# Swapping side chains on a minibinder against a bacterial FABP family protein

The target was a bacterial FABP family protein.

Target sequence: MATALPTVLASLIGTFAGAGAGEFPTVDPFRYREEVSFVSNGSPVLAYRQRTWDPDSGRPMHAEDGFLRLAGDTRVELLLAHSFGLTEVQEGDLEVEGAPGGVLRLRLASTAIGVAGSAKPVDAVRRELTLDGDALLSELWMSYDGVQSQHLVSELHRVG

Starting minibinder: MRIELEEDEYLWVYGNTKDGRFVMLQKHDGIYKIYVSEHPYAPYELEFETDSYDEFIEKLEEML

Folding the sequences together gives this model.
């Protein structure tokens, strides 16, 4: 049997765009524009790309790239590199809820974090992605530079 | 230090700045701009701008 992209991941293929907001204890709340894409080249993984921009000025803000893969019937892995000098392995669960065309949910947490010598330490990263039709909800929680409870929420919609 | 910027190119300067902030550079309409952010996911705000390459490099060296 040929190894191909698992059907359950195929619904993620495409580009999603929208807006998000960040809440941190030490900075004013902020907003951003975000684009996320998942690309298949026929291999059993998806290439993942994420970018954000300041919604007023259009200046770039954050970037990350990686690969999303299914590591079992309900296990997922997301391998990431961040422009600020962090690499991580995210592992967790995939869940499909409801009738055909139901909600796809990924719940991931960092199990390995690599920090470049020039970058500040990161203690933990947790993510949840919820795909409901053309709507992609992306949430991230992280501890960064000793600051607890940093939360980002992005509400995205499929644009291609 | 020598930095080559094309018009409207953004260049991130990552690492441990003296005050721990992230730095992004731009040249726009002949003006060199230094933007800073307190967090990798947060917006960048203008910290310094000048039309002098030498002043730009001097300021950047002071910050890093």
């Amino acid at each position: 049997m040929a190894t191909a992209l698992p059907t359950v991941l195929a619904s993620l293929i495409g580009t999603f765009a929208g807006a998000g907001a960040g809440e941190f204890p030490t900075v004013d709340p902020f907003r951003y524009r975000e684009e996320v894409s998942f690309v298949s080249n026929g291999s059993p993984v998806l290439a993942y790309r994420q970018r954000t921009w300041d919604p007023d000025s259009g200046r770039p803000m954050h970037a990350e790239d990686g690969f999303l893969r299914l590591a079992g019937d309900t296990r997922v892995e997301l391998l990431l590199a961040h422009s600020f000098g962090l690499t991580e392995v995210q592992e967790g669960d995939l869940e499909v809820e409801g009738a055909p065309g139901g909600v796809l949910r990924l719940r991931l947490a960092s199990t390995a974090i690599g920090v470049a010598g020039s970058a500040k330490p990161v203690d933990a990263v947790r993510r949840e992605l919820t795909l409901d039709g053309d709507a992609l909800l992306s949430e991230l929680w992280m501890s960064y530079d000793g600051v607890q409870s940093q939360h980002l929420v992005s509400e995205l919609h499929r644009v291609g | 230090m020598r930095i080559e910027l094309e018009e409207d190119e953004y260049l991130w300067v990552y690492g441990n700045t003296k005050d721990g902030r992230f730095v992004m550079l731009q040249k726009h309409d002949g003006i060199y701009k230094i933007y800073v952010s307190e967090h990798p996911y947060a917006p960048y705000e203008l910290e310094f701008e000048t039309d002098s390459y030498d002043e730009f490099i001097e300021k950047l060296e002071e910050m890093l």

Every structure and effect reported here came from a computer prediction of the interface, not from measurement.

## Trial 1: F22S+M24D

With F22S+M24D, the binder was predicted to hold the target more loosely than the starting design. On the binder's first strand, Phe22 had rested against target Phe84 and Tyr144, and Met24 against target Arg59. The variant could not be placed reliably, so its contacts were unknown. Both swaps traded a sizeable nonpolar side chain for a short polar one, probably giving up useful packing.

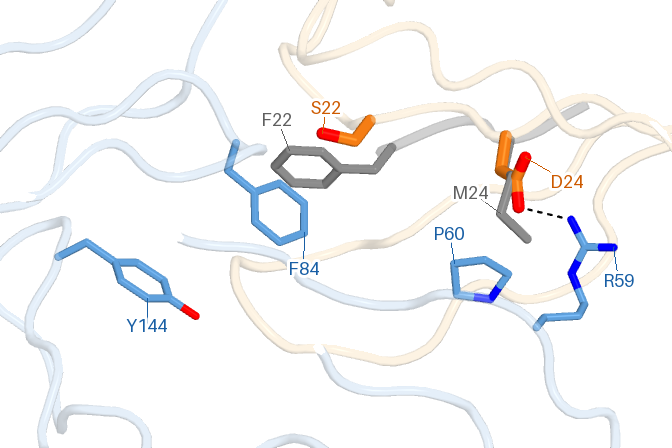
F22S+M24D near target Arg59, Pro60, Phe84 and Tyr144, with old side chains in gray, new ones in orange and target residues in blue. In every panel, a dashed line is a polar contact in that particular model; the discussion ignores those that don't recur across predictions.

## Trial 2: N16Q+P40D

Compared with the running best, N16Q+P40D produced looser predicted binding. Binder Asn16 had only grazed target Ser118 and Lys120, whereas binder Pro40 had sat against the rings of target Phe84 and Tyr144. No dependable structure emerged. Aspartate may have been a poor neighbour for those rings, since burying a charge is costly, though neither swap was tested alone.

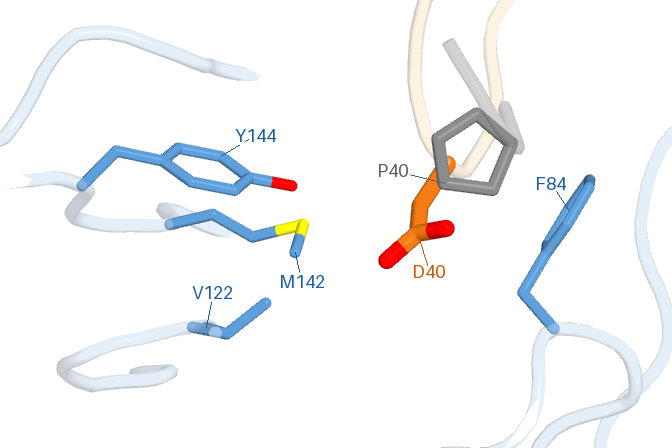
P40D beside target Phe84, Val122, Met142 and Tyr144.

## Trial 3: P40G+Y41F

The computed effect of P40G+Y41F was to reduce binding. Binder Tyr41 had nestled among target Phe24, His62, Phe84, Leu140, Met142 and Leu152, with a hydrogen bond to His62. Phenylalanine kept the ring but lacked the hydroxyl, while glycine removed the neighbouring proline's packing surface and stiffness. Either loss could have mattered, and the variant's position on the target was uncertain.

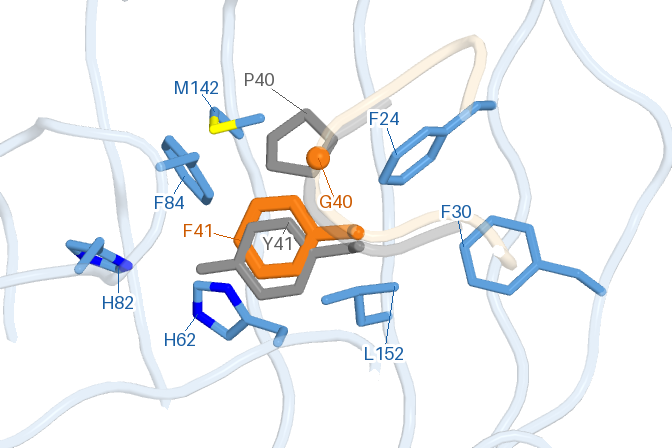
P40G+Y41F among target Phe24, His62, Phe84, Met142 and Leu152.

## Trial 4: F22V+A42L

After F22V+A42L, the binder was expected to bind more loosely. Binder Phe22 had touched target Phe84 and Tyr144, and binder Ala42 had touched target Phe30. Valine may have been too short to replace the ring, or leucine too bulky for the alanine's place. Without a trustworthy model of the complex, both remained guesses.

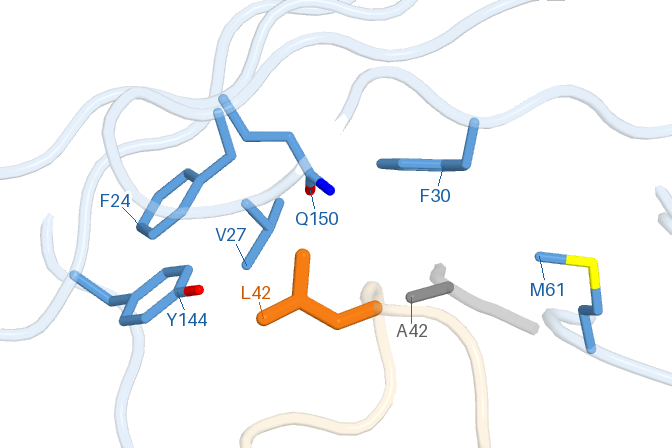
A42L near target Phe24, Val27, Phe30 and Met61.

## Trial 5: H39F+Y41N

The H39F+Y41N binder was modelled as binding the target more loosely. Binder His39 had lain against target Phe24, Tyr144 and Gln150, hydrogen bonding to the last. Phenylalanine could not offer that bond, and asparagine at binder position 41 was probably too small and polar for the tyrosine's largely hydrophobic pocket. The new contacts could not be established.

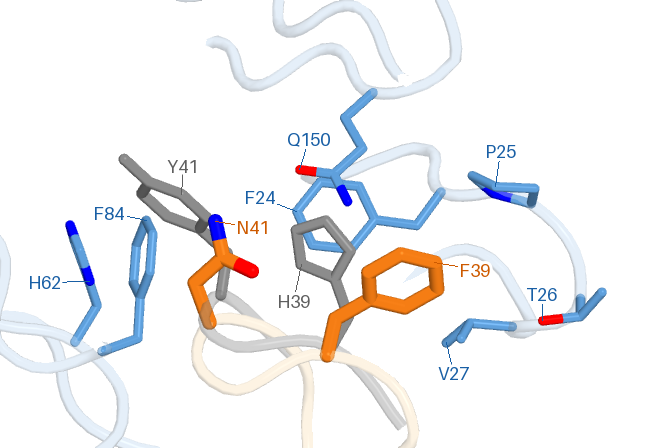
H39F+Y41N with target Phe24, Val27, His62, Phe84 and Gln150.

## Trial 6: Y10H+N16S+Y41H

Set against the running best, still the starting design, Y10H+N16S+Y41H gave looser computed binding. Binder Tyr10 had covered target Arg59 and Pro60, binder Tyr41 had filled its pocket, and binder Asn16 had made little contact. No clear binding arrangement was found. Histidine is aromatic, but smaller and more polar than tyrosine, so it may have covered either site less well.

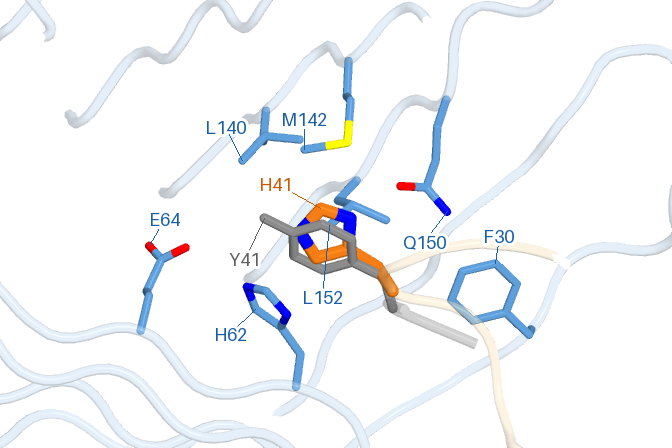
Y41H among target His62, Glu64, Leu140, Met142 and Leu152.

## Trial 7: Y14P+H39M

Y14P+H39M improved predicted binding, and the variant became the running best. Binder Met39 kept the histidine's packing against target Phe24, Tyr144 and Gln150 without its hydrogen bond. A flexible, nonpolar side chain plausibly suited those aromatic neighbours.

Binder Pro14 gave up the tyrosine's contacts with target Ser83 and Phe84 and merely brushed Ser118. Nearby, however, binder Trp12 now reached target Ala63 and Ser83, and the backbone of binder Gly15 hydrogen bonded to target Ser118. Proline may have reshaped this loop, but the credit could not be divided between the swaps.

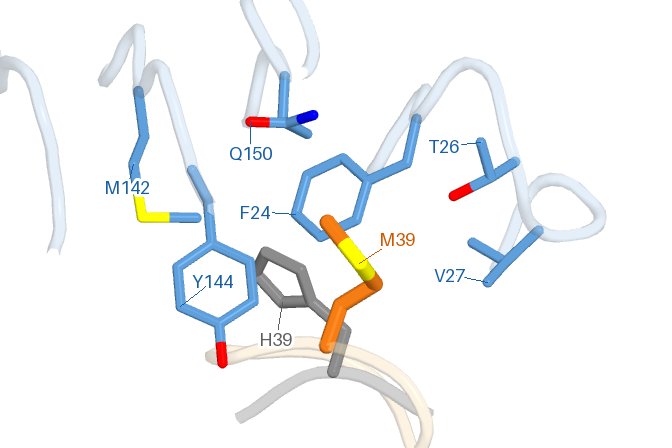
H39M beside target Phe24, Tyr144 and Gln150.

## Trial 8: M24E+Y41M

After M24E+Y41M, the binder was expected to bind far more loosely. In the running best, binder Met24 had leaned on target Arg59 and Pro60, and binder Tyr41 had hydrogen bonded to target Glu64 from its pocket. The variant had no reliable placement. Methionine lacked the tyrosine's ring and hydroxyl, and any attraction between the new glutamate and target Arg59 apparently failed to compensate.

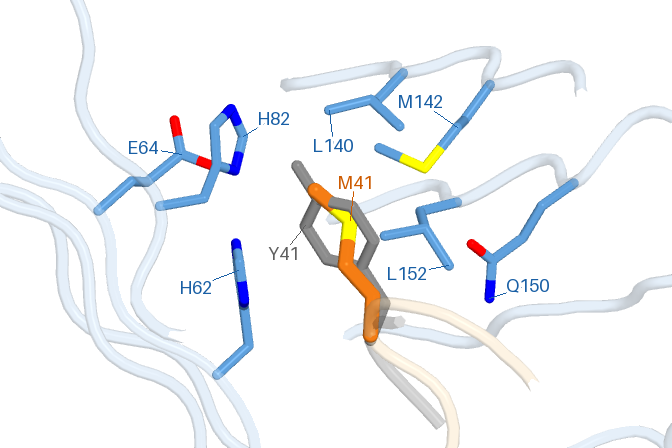
Y41M among target His62, Glu64, Leu140, Met142 and Leu152.

## Trial 9: L11V+E38K

With L11V+E38K, the binder was predicted to hold the target more tightly, and both swaps were carried forward. Binder position 11 made no lasting target contact before or after, and binder Lys38 touched target Val27 just as the glutamate had.

The differences lay elsewhere. Binder Met39, Pro40 and Tyr41 all picked up target His151, the proline through a backbone hydrogen bond. Meanwhile, binder Trp12, Gly15 and Asn16 lost contacts with target Pro60, Ser118 and Lys120, respectively. The binder may have settled differently, but the swapped residues' own contacts did not explain the gain.

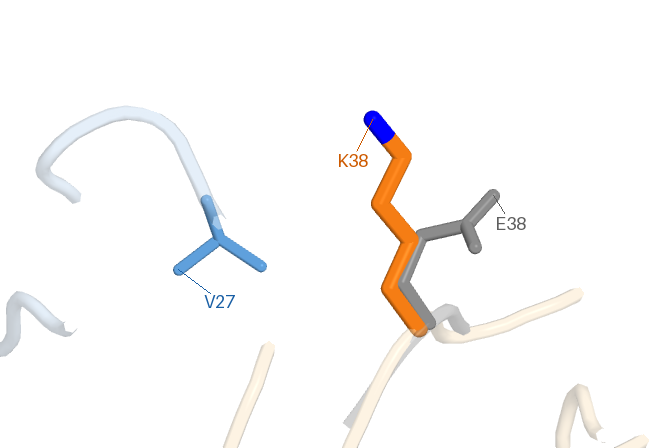
E38K next to target Val27.

## Trial 10: N16Y+F48Y

N16Y+F48Y produced predicted binding roughly equivalent to that of the running best, and was not kept. Binder Asn16 had hydrogen bonded to the backbone of target Lys120, whereas Tyr16 packed against that residue. Binder Gly20 and Phe22 also gained contacts with the same lysine, and these additions may have just offset the lost bond. Position 48, on the binder's third strand, had no steady contact with either ring in place.

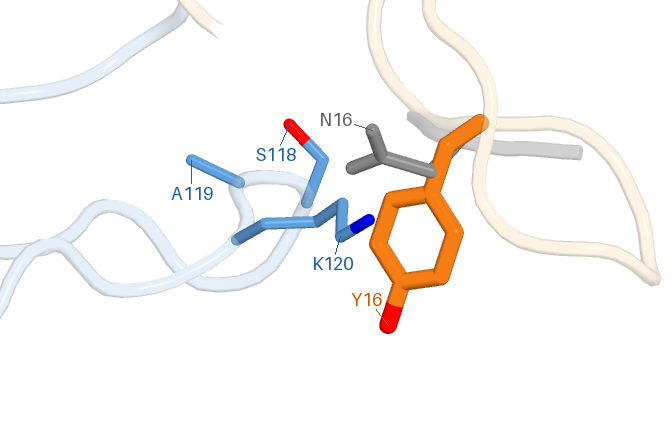
N16Y alongside target Ser118, Ala119 and Lys120.

## Trial 11: F22L+M24K

The modelled effect of F22L+M24K was to reduce binding. Binder Leu22 still met target Phe84, while binder Lys24 exchanged the methionine's packing against target Arg59 for a hydrogen bond to the backbone of Pro60. Despite some gains elsewhere, binder Asn16 lost its bond to target Lys120, and binder Met39 and Pro40 let go of target His151. Losing an aromatic ring or placing a positive charge near an arginine could each have contributed.

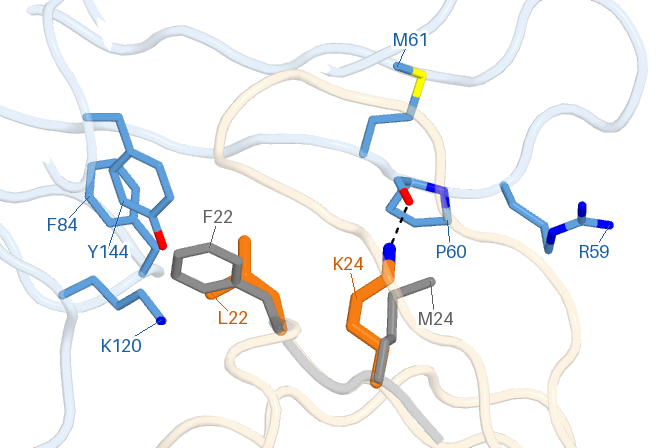
F22L+M24K near target Arg59, Pro60, Phe84 and Lys120.

## Trial 12: W12S+K38I

After W12S+K38I, looser binding was expected. Binder Trp12 had spanned target Ala63 and Ser83, but the small serine made no persistent contact. Binder Ile38 still touched target Val27. The vanished tryptophan packing was a plausible cause, although the hydrogen bonds from binder Asn16 to target Lys120 and from binder Pro40 to target His151 also disappeared.

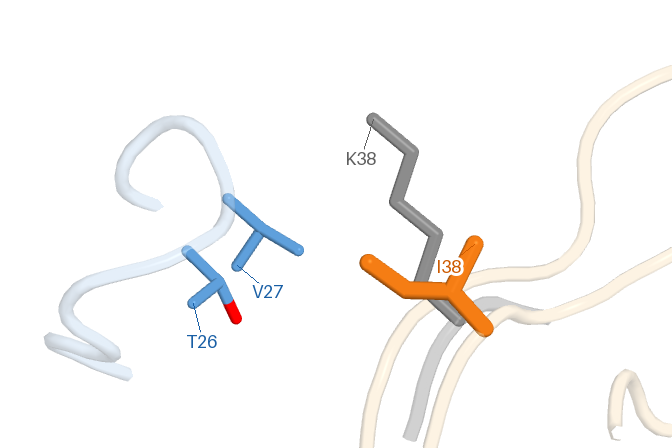
K38I beside target Thr26 and Val27.

## Trial 13: K38R+A42G

The K38R+A42G binder was computed to bind the target much more loosely. Where binder Lys38 had rested on target Val27, arginine only skimmed Phe24, Val27 and Tyr144. Binder Gly42 made a backbone hydrogen bond to target Gln150 but lost the alanine's contact with Phe30, and binder Met39 slipped off target Val27 and His151. Lost nonpolar packing and a floppier loop may have outweighed the new bond.

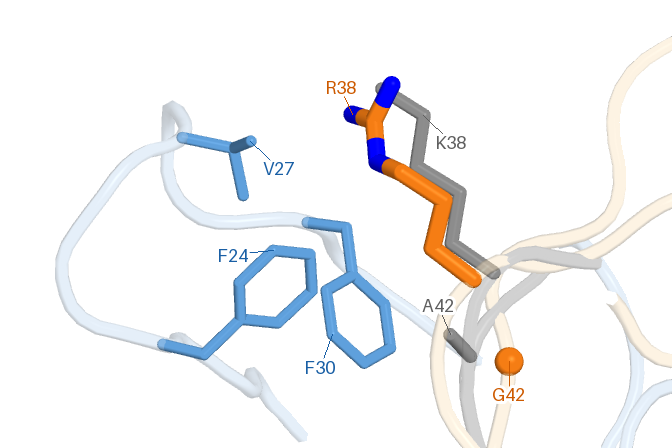
K38R+A42G with target Phe24, Val27 and Phe30.

## Trial 14: Y10Q+Y41E

Compared with the running best, Y10Q+Y41E produced far looser predicted binding. The binder lost two rings at once: Tyr10 from target Arg59 and Pro60, and Tyr41 from the pocket lined by target Phe84, Leu140, Met142 and Leu152. The modelled complex was too uncertain to read. A charged glutamate would probably pay heavily to shed its water among such greasy side chains.

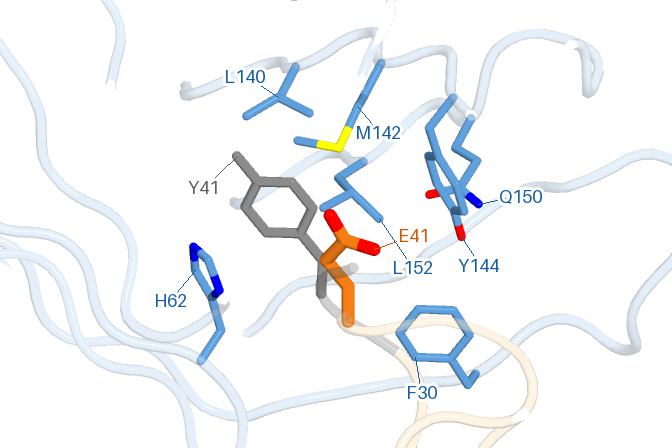
Y41E among target His62, Leu140, Met142 and Leu152.

## Trial 15: Y35W+A42D

Y35W+A42D reduced computed binding. On the binder's second strand, Trp35 lay against target Arg59 as the tyrosine had. Binder Asp42 kept the contact with target Phe30 and added a hydrogen bond to His151, while binder Met39 lost touch with that histidine. The extra bond may not have repaid the cost of a charge against a phenyl ring, though the bulkier tryptophan could also have been responsible.

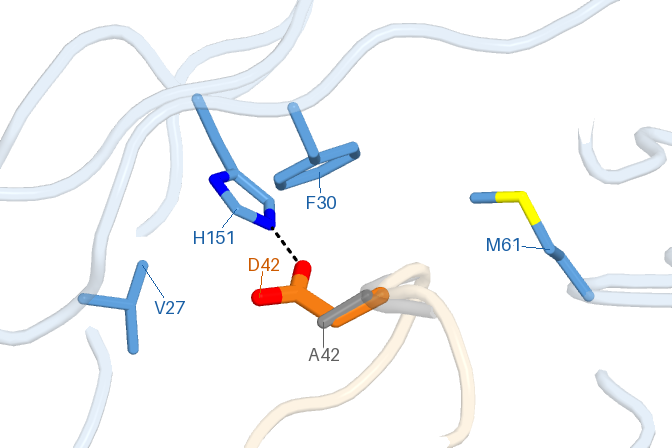
A42D near target Val27, Phe30, Met61 and His151.

## Trial 16: Y10K+K38P

After Y10K+K38P, the binder was expected to bind much more loosely. Binder Tyr10 had lain over target Arg59 and Pro60, and binder Lys38 against target Val27, but the variant could not be positioned with confidence. Lysine at position 10 may have been repelled by the arginine, and proline may have strained the binder loop leading to Tyr41.

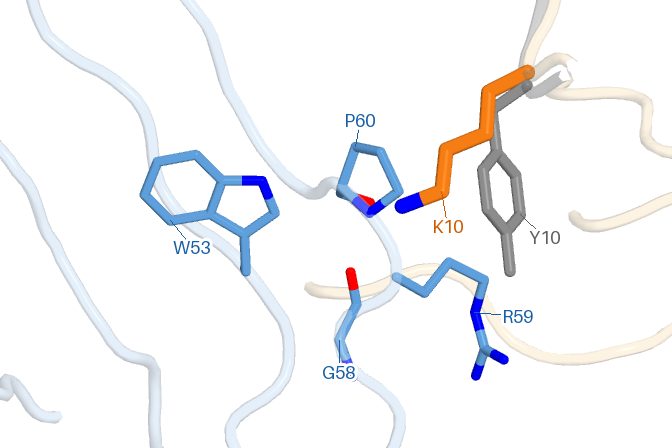
Y10K, with the variant laid onto the earlier design's pose, near target Trp53, Arg59 and Pro60.

## Trial 17: W12R+N16Y+F22Y

With W12R+N16Y+F22Y, the binder was predicted to bind more tightly, and all three swaps were kept. Binder Arg12 retained the tryptophan's contact with target Ser83 and hydrogen bonded to the backbone of Met61. Binder Tyr16 gave up the asparagine's bond to the target Lys120 backbone and lay along Ser118, Ala119 and Lys120. Binder Tyr22 stayed against target Phe84 and made its own bond to that backbone.

Elsewhere, binder Tyr41 gained a hydrogen bond to target Arg127, while binder Met39 and Pro40 lost target His151. N16Y had brought no clear gain alongside F48Y, so Tyr22 may have helped by replacing the bond that Asn16 once made. No variant tested that idea separately.

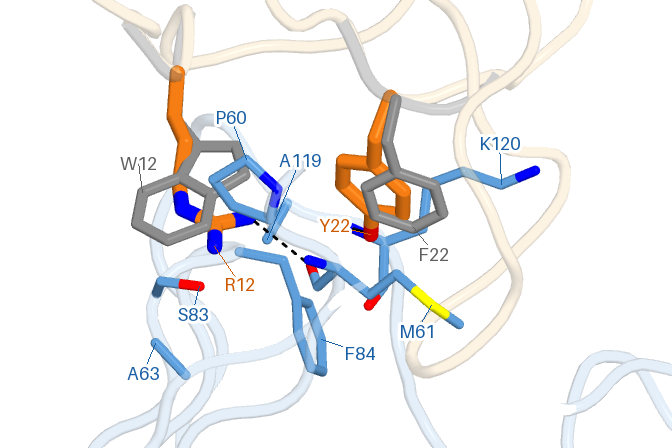
W12R+F22Y with target Met61, Ser83, Phe84 and Lys120.

## The final design: L11V+W12R+Y14P+N16Y+F22Y+E38K+H39M

The best design overall combined the swaps from trials 7, 9 and 17. Its predicted binding was far better than that of the starting design, and its interface was modelled with confidence.

Final sequence: MRIELEEDEYVRVPGYTKDGRYVMLQKHDGIYKIYVSKMPYAPYELEFETDSYDEFIEKLEEML

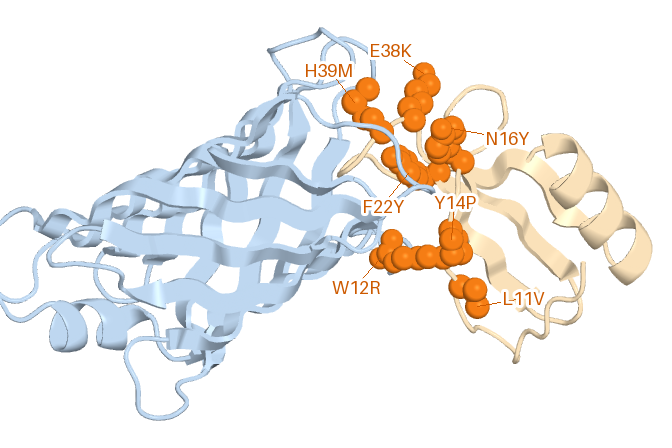
The whole final complex, with the target in pale blue, the binder in pale orange and the side chains that differ from the start as orange spheres.

## What this target wants from a binder

The predictions favored a binder loop of Met39, Pro40, Tyr41, Ala42 and Pro43 against the target's hydrophobic surface around Phe24, Phe30, Phe84, Met142 and Tyr144. Binder Tyr41 was its centrepiece, combining ring packing with hydrogen bonds to target Glu64 and Arg127. Every variant that replaced binder Pro40, Tyr41 or Ala42 fared worse, although each also carried another swap.

Around target Arg59 and Pro60, the predictions favored large, uncharged side chains: binder Tyr10, Met24 and Tyr35. At target Phe84 and the loop from Ser118 to Lys120, they favored binder Tyr22 and Tyr16 together, supplying rings for packing and a hydrogen bond to the target backbone. Binder position 12 appeared to need enough length to reach target Ser83, as arginine and tryptophan did.

The changes to avoid, judging from these combined swaps, were charges at binder positions 10, 24 and 40 to 42, nonaromatic residues at 22, glycine at 40 or 42, and proline at 38. New hydrogen bonds did not ensure tighter predicted binding, and seemed most useful when the nonpolar packing around them survived.